Designing a minibinder against a Pseudodesulfovibrio Hpt domain

A surface that mixes hydrocarbon with charge poses an awkward problem for a binder. Covering nonpolar side chains releases water and is generally favorable, but covering a charged group is costly unless a partner replaces the water it loses. The site on this target, an Hpt domain-containing protein from Pseudodesulfovibrio, was such a surface: largely helical, with aliphatic residues lying among carboxylates and arginines. No experimental measurements entered this work, so every structure and every effect on binding is a computational prediction.

The target sequence was: MTRDLFDDKQFLASIAYDDELAVELIDAFLEDAPRRVRDLDAALEAGRAETAAKLSHSLKGMCGVVRSDSLSRLALEMEYAGREGRLDALREKFVRFTDALDQVAGLMTAFKREH

The starting design, a minibinder of 72 residues, was: MTEQEFIERFYRNFLGFDPDDPPLPPPPPGATPEELHREYLREAGIESPRMARIIYRALRQALRAFRRRRRR

Structure prediction before any mutation:
């Protein structure tokens, strides 16, 4: 469901409906999440499971702040897969994560135009 | 409520911990707000310097209001 991708109502409620703060956090997310994705892709290519787990943990944290349940759950699954050295499982979840992130970025861009 | 309890509650609300998540770690005795900020963001995995600065600014604002109410 779209709300699971980005729950804008819950996000605004979490920061007392401060629109300026909301836009700042979204700008930070849209800047930093793609960097973590590129680093994670490189870690997977290098077979570095622990590095991939740490990067997944970072993505999970950022996704929680901006209230993306779908991204947070995928990142948590990726983190556990990395901690267990299950790189093939992590790669499968990573593909789903990047597809969902593209959709979330679109929703956040629309959110910024309205706030 | 104590200042440290206020800060813990701020981060629980801000970082999106749901009721089923483990409790945040207890604050170390004598920890400053800046130390608690770093610890809670580390626990949450938030390594974005930009996001961290934004959240800390929001904490400082909330804490100033909390301190003003306690002086009365």

At the outset, the binder's third helix laid M51, I54 and A58 against a largely nonpolar patch that included target L21, L25, M62 and V65. Binder R50 and R57 formed salt bridges with target E31 and E24, respectively. The first helix contributed F14, while the end of the second helix and the following loop made backbone hydrogen bonds. Each trial was built on, and compared with, the best design so far, called the reference.

Trial 1 tested D20E in a binder loop, where the aspartate had no lasting contact with the target. Predicted affinity was essentially unchanged. The glutamate found no partner either, so the extra methylene probably just moved the same charge a little within the solvent. The starting design remained the reference.

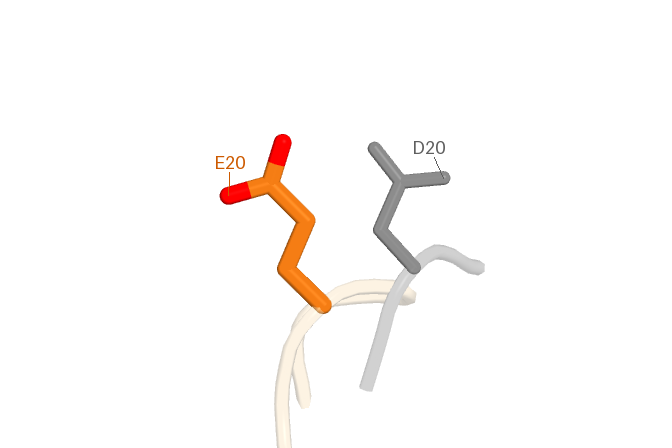
Binder D20E, with no target residue near enough to appear; close-ups show the old side chain in gray, the new one in orange and any target residues in blue. Throughout, dashed lines are the polar contacts of just the one model drawn; the discussion ignores those that don't recur across predictions.

Trial 2 made I54M in the third helix, where the isoleucine rested against target E24 and L25. Computed binding went down. Methionine kept both neighbors and also reached target L21, so a longer reach was not enough. The compact, β-branched isoleucine may have fitted this spot better than an unbranched chain, and it was retained.

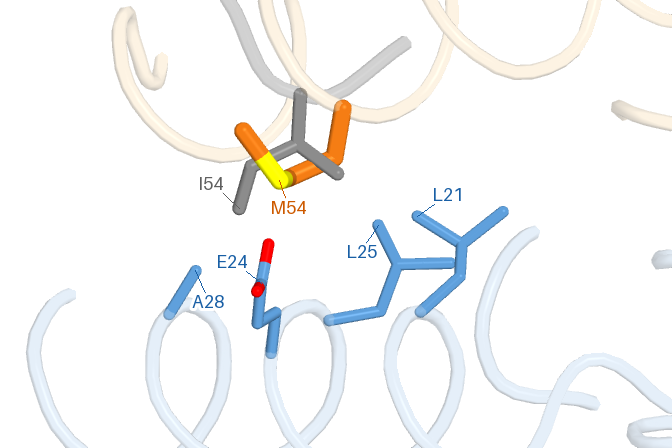
Binder I54M beside target L21, E24, L25 and A28.

Trial 3 moved one turn along that helix to A58I, replacing a methyl group that lay against target L21. Predicted affinity increased. The isoleucine now met target I15, and nearby packing shifted: binder F14 traded target L25 for S14, binder M51 traded target F29 for L25, and binder I55 picked up target V65. The alanine had probably left nonpolar space unfilled. The design with A58I became the reference.

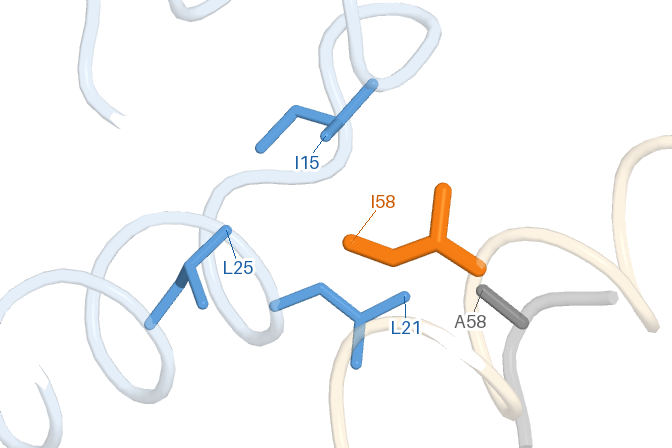
Binder A58I with target I15, L21 and L25.

In trial 4, L15E replaced a first-helix leucine that only grazed target V65 and R67. The variant was predicted to bind worse and was dropped. Glutamate made no persistent contact, even with that arginine nearby, and a backbone hydrogen bond gained between binder E47 and target R36 did not compensate. The leucine may have helped shelter the edge of the nonpolar patch or support the binder's own fold.

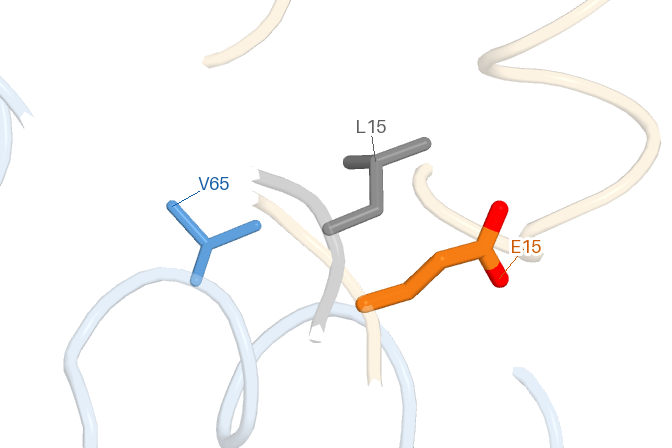
Binder L15E near target V65.

Trial 5 combined A44F+I46D. Binder A44, in the second helix, brushed target H57 and G61, while I46, in the following loop, lay on G61. Predicted affinity fell sharply, and the pair was discarded. Phenylalanine reached target G61 and M62, but aspartate lost hold of the target and, among other shifts, the backbone hydrogen bond from binder G45 to target S58 disappeared. Bulk may have displaced the loop, and a carboxylate is a poor cover for the bare helix surface at a glycine. The two effects could not be separated.

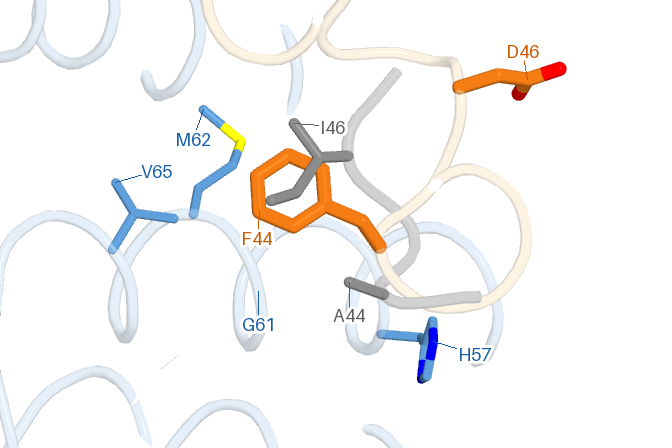
Binder A44F+I46D with target H57, G61, M62 and V65.

Trial 6 paired D18T+Q61R. The binder's loop residue D18 had no regular target partner, and Q61, in the third helix, lightly touched target D18 and L21. Computed binding stayed about level, so neither substitution was kept. Threonine remained uninvolved, arginine formed a salt bridge with target D18, and binder F14 lost target S14. An exposed ion pair often gains little, because both partners were already well hydrated.

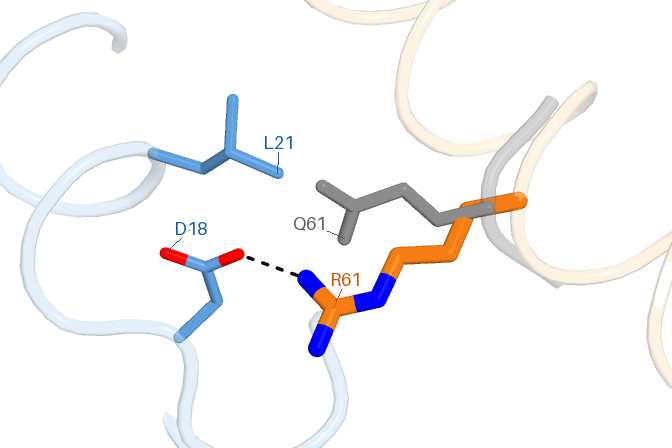
The binder's Q61R substitution with target D18 and L21.

Trial 7 introduced L15K+Q61M, replacing the leucine at the fringe of target V65 and R67 and the glutamine at the fringe of target D18 and L21. This design ranked lower and was set aside. Both new side chains made only glancing contacts; elsewhere, binder D21 paired with target K60 and binder F14 lost target S14. Together with trial 4, this suggested that position 15 preferred leucine to a charge of either sign, although Q61M may have contributed.

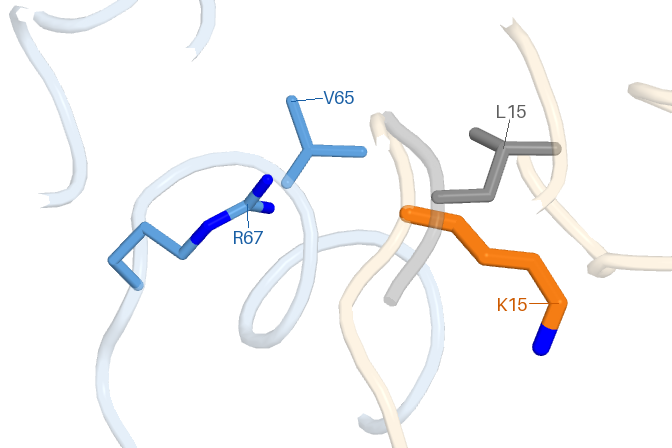
The binder's L15K substitution near target V65 and R67.

Trial 8 made F14L+I54L. Binder F14 lay against target S14, I15 and V65, with a backbone hydrogen bond to R67, and binder I54 sat on target E24 and L25. Predicted affinity decreased, and the reference stood. Leucine at 14 kept the hydrogen bond but lost the ring's packing, while leucine at 54 added target L21, as methionine had. Either the smaller surface at 14 or the loss of β-branching at 54 could have been responsible.

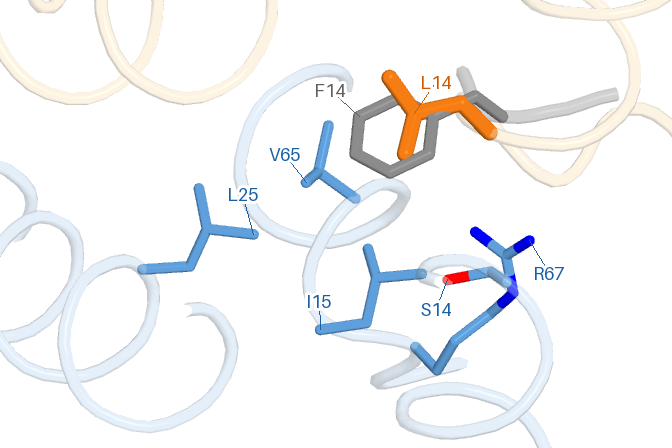
The binder's F14L substitution with target S14, I15, L25, V65 and R67.

In trial 9, G45Q gave a side chain to the loop glycine whose backbone was hydrogen bonded to target S58. Computed binding went down, so glycine stayed. Glutamine preserved the bond and leaned on target H57, and further contacts appeared elsewhere, which left the decline unexplained by the contacts. Glycine allows backbone angles that strain other residues, and this turn may have needed them.

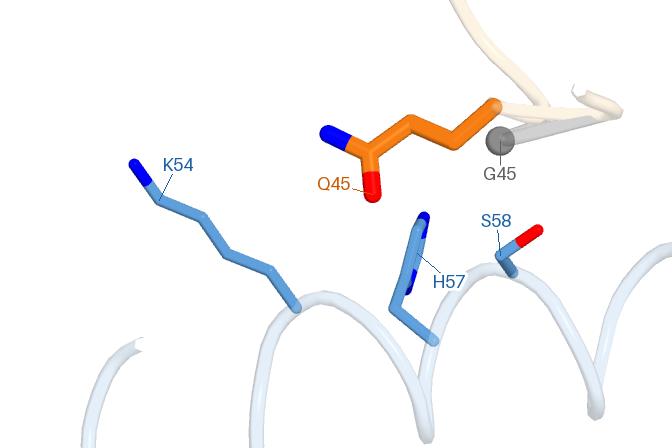
Binder G45Q with target K54, H57 and S58.

Trial 10 tested M51Q in the third helix, where methionine nestled among target L25, A28, M62 and V65. The variant was predicted to bind far worse and was not kept. Glutamine held on to M62 alone, while binder N13 lost its backbone hydrogen bond to target R67 and binder I58 lost target I15. The two side chains are similar in length, so polarity was the likely cause: an amide among hydrocarbons gives up water without finding new hydrogen bonds.

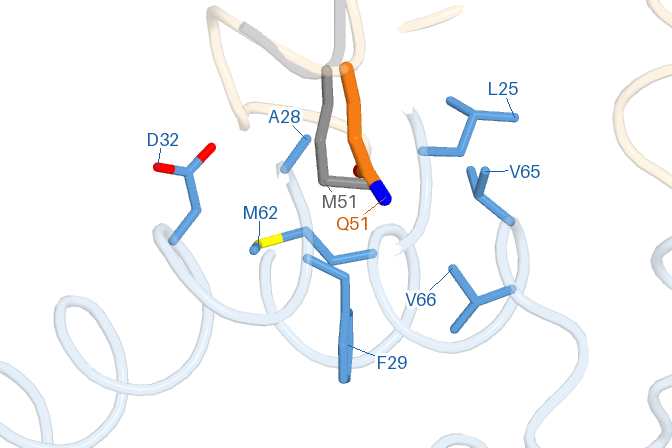
Binder M51Q among target L25, A28, F29, D32, M62, V65 and V66.

Trial 11 made E43A in the second helix, where the glutamate's backbone was hydrogen bonded to target H57. Predicted affinity hardly moved. Alanine made the same bond, suggesting that the main chain did the work here and the carboxylate was dispensable. The reference did not change.

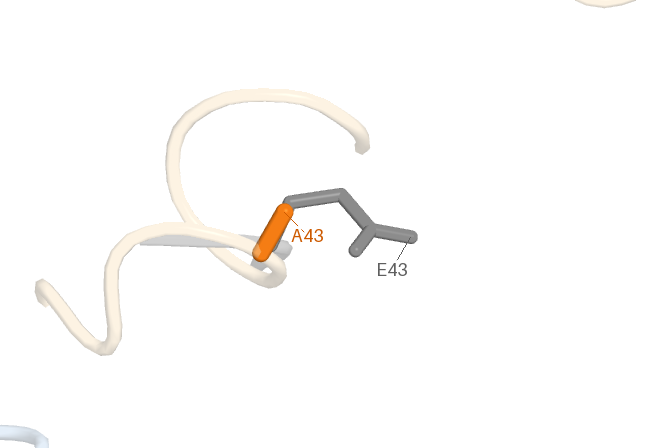
Binder E43A, with no target residue close enough to be drawn.

Trial 12 reversed a loop charge with E47R, at a position that skimmed target R36 and S58. The design ranked about the same and was not adopted. Arginine formed a backbone hydrogen bond to target R36, as glutamate had in the starting design. The side chain's charge apparently mattered little.

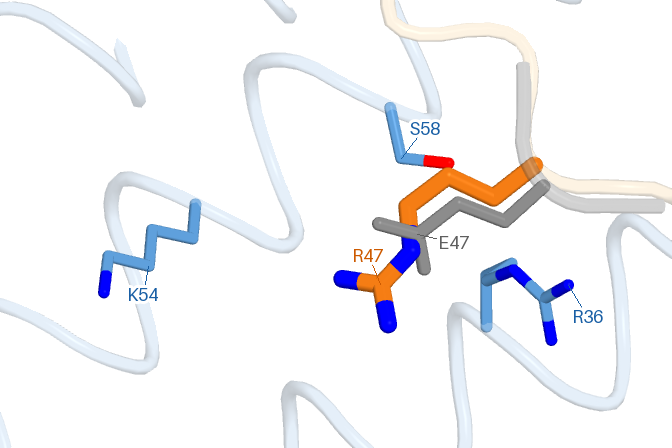
Binder E47R with target R36, K54 and S58.

Trial 13 tested G16R in the loop after the first helix, where glycine made only slight contact with target R67. Predicted affinity rose. The new arginine lay against target R67 and formed a salt bridge with target D69; binder D21 also paired with target K60, while binder F14 lost target I15. Arginines can stack despite their like charges, and the neighboring carboxylate probably offset the repulsion. G16R joined A58I in the reference.

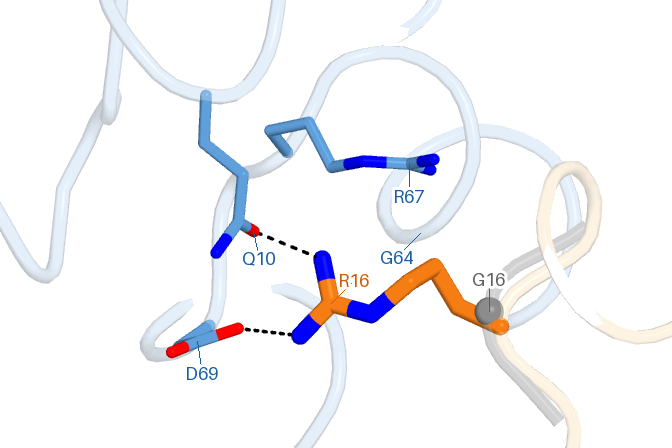
Binder G16R with target Q10, G64, R67 and D69.

Trial 14 made A44M, replacing the alanine that brushed target H57 and G61. The design ranked lower and was dropped. Methionine made no firmer contact than alanine had; binder F14 and I46 gained target I15 and V65, respectively, and binder R57 lost target L21. The contacts gave no clear cause, but this result and trial 5 were both consistent with limited room at position 44.

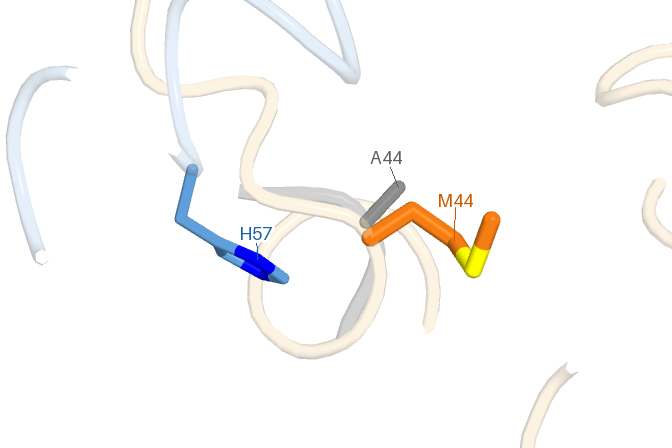
Binder A44M beside target H57.

Trial 15 tried Q61R alone, the glutamine now lying loosely near target I15, A16, D18 and L21. Computed binding showed no real change, and glutamine was retained. Arginine lay against target D18 and again formed the salt bridge, supporting the inference that this ion pair roughly repaid its cost in lost hydration and no more.

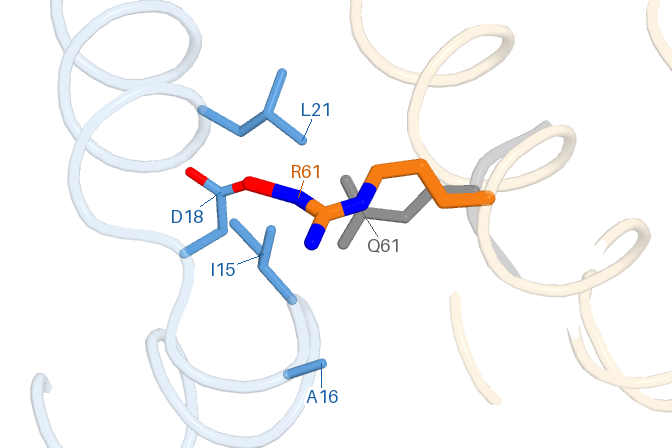
Binder Q61R with target I15, A16, D18 and L21.

Trial 16 combined P22M+E43A. The loop proline had no consistent target contact, and the glutamate offered its backbone hydrogen bond to target H57. This variant was predicted to bind better. Methionine settled against target H57, alanine kept the bond, and binder D21 and I46 gained packing with target L76 and M62, respectively. Since E43A alone had been neutral on an earlier reference, P22M was the likelier source, perhaps by covering the histidine and freeing the loop, though cooperation between them remained possible. Both entered the reference.

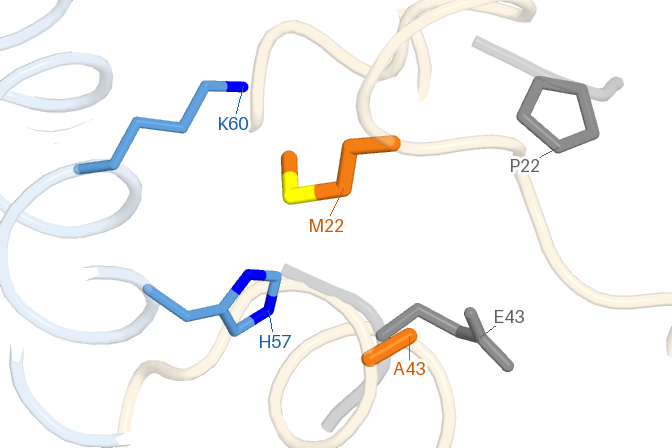
Binder P22M+E43A with target H57 and K60.

Trial 17 made R16D+R57H. Binder R16 lay against target R67 and paired with D69, while binder R57, in the third helix, touched target L21 and paired with E24. Predicted affinity decreased steeply, and both arginines were kept. Aspartate only grazed target R67, histidine retained only L21, and binder I46 lost target M62. Losing both salt bridges, and placing an acid near target D69, probably explained the drop, but neither substitution was tested alone.

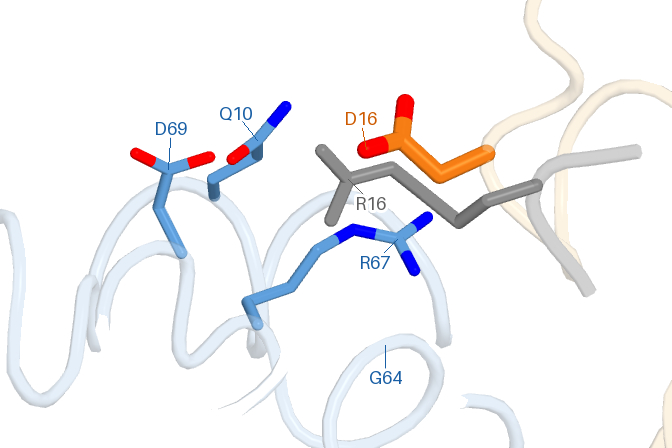
The binder's R16D substitution with target Q10, G64, R67 and D69.

Trial 18 tested R60L at a third-helix position with no sustained target contact. Computed binding was about the same. Leucine did not engage the target either, presumably because the position lay outside the interface, and the reference was left as it was.

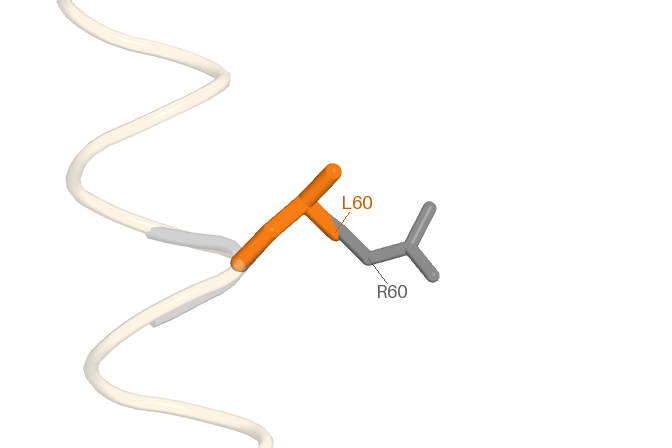
Binder R60L, with no target residue within drawing range.

The best design overall came from trial 16 and carried G16R+P22M+E43A+A58I. It ranked far higher than the starting design, and its interface was predicted with confidence. Its sequence was: MTEQEFIERFYRNFLRFDPDDMPLPPPPPGATPEELHREYLRAAGIESPRMARIIYRILRQALRAFRRRRRR

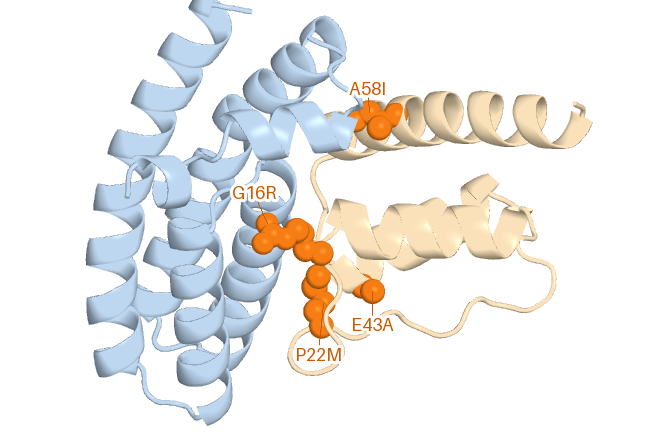
The final complex, with the target in pale blue, the binder in pale orange and the side chains that differ from the start as orange spheres.

The predictions favored, above all, well-fitted nonpolar side chains over the target patch formed by I15, L21, L25, A28, M62 and V65. On the binder, that meant methionine at 51 and isoleucine at 54 and 58. Phenylalanine at 14 and isoleucine at 46 also appeared worth keeping, although each was replaced only as part of a pair.

Around that core, the predictions favored binder arginine at 16, beside target R67 and D69, and probably methionine at 22, against target H57. Binder R50 and R57 supplied the modelled salt bridges to target E31 and E24, and backbone hydrogen bonds tied the binder to target H57, S58 and R67. Binder positions 18, 20, 43, 47 and 60 seemed tolerant of the substitutions tried, and a salt bridge from position 61 brought no predicted gain. The predictions argued against a polar residue at binder position 51, a charge at 15, bulk at 44, replacing the glycine at 45 and, more tentatively, an acid at 16 or 46.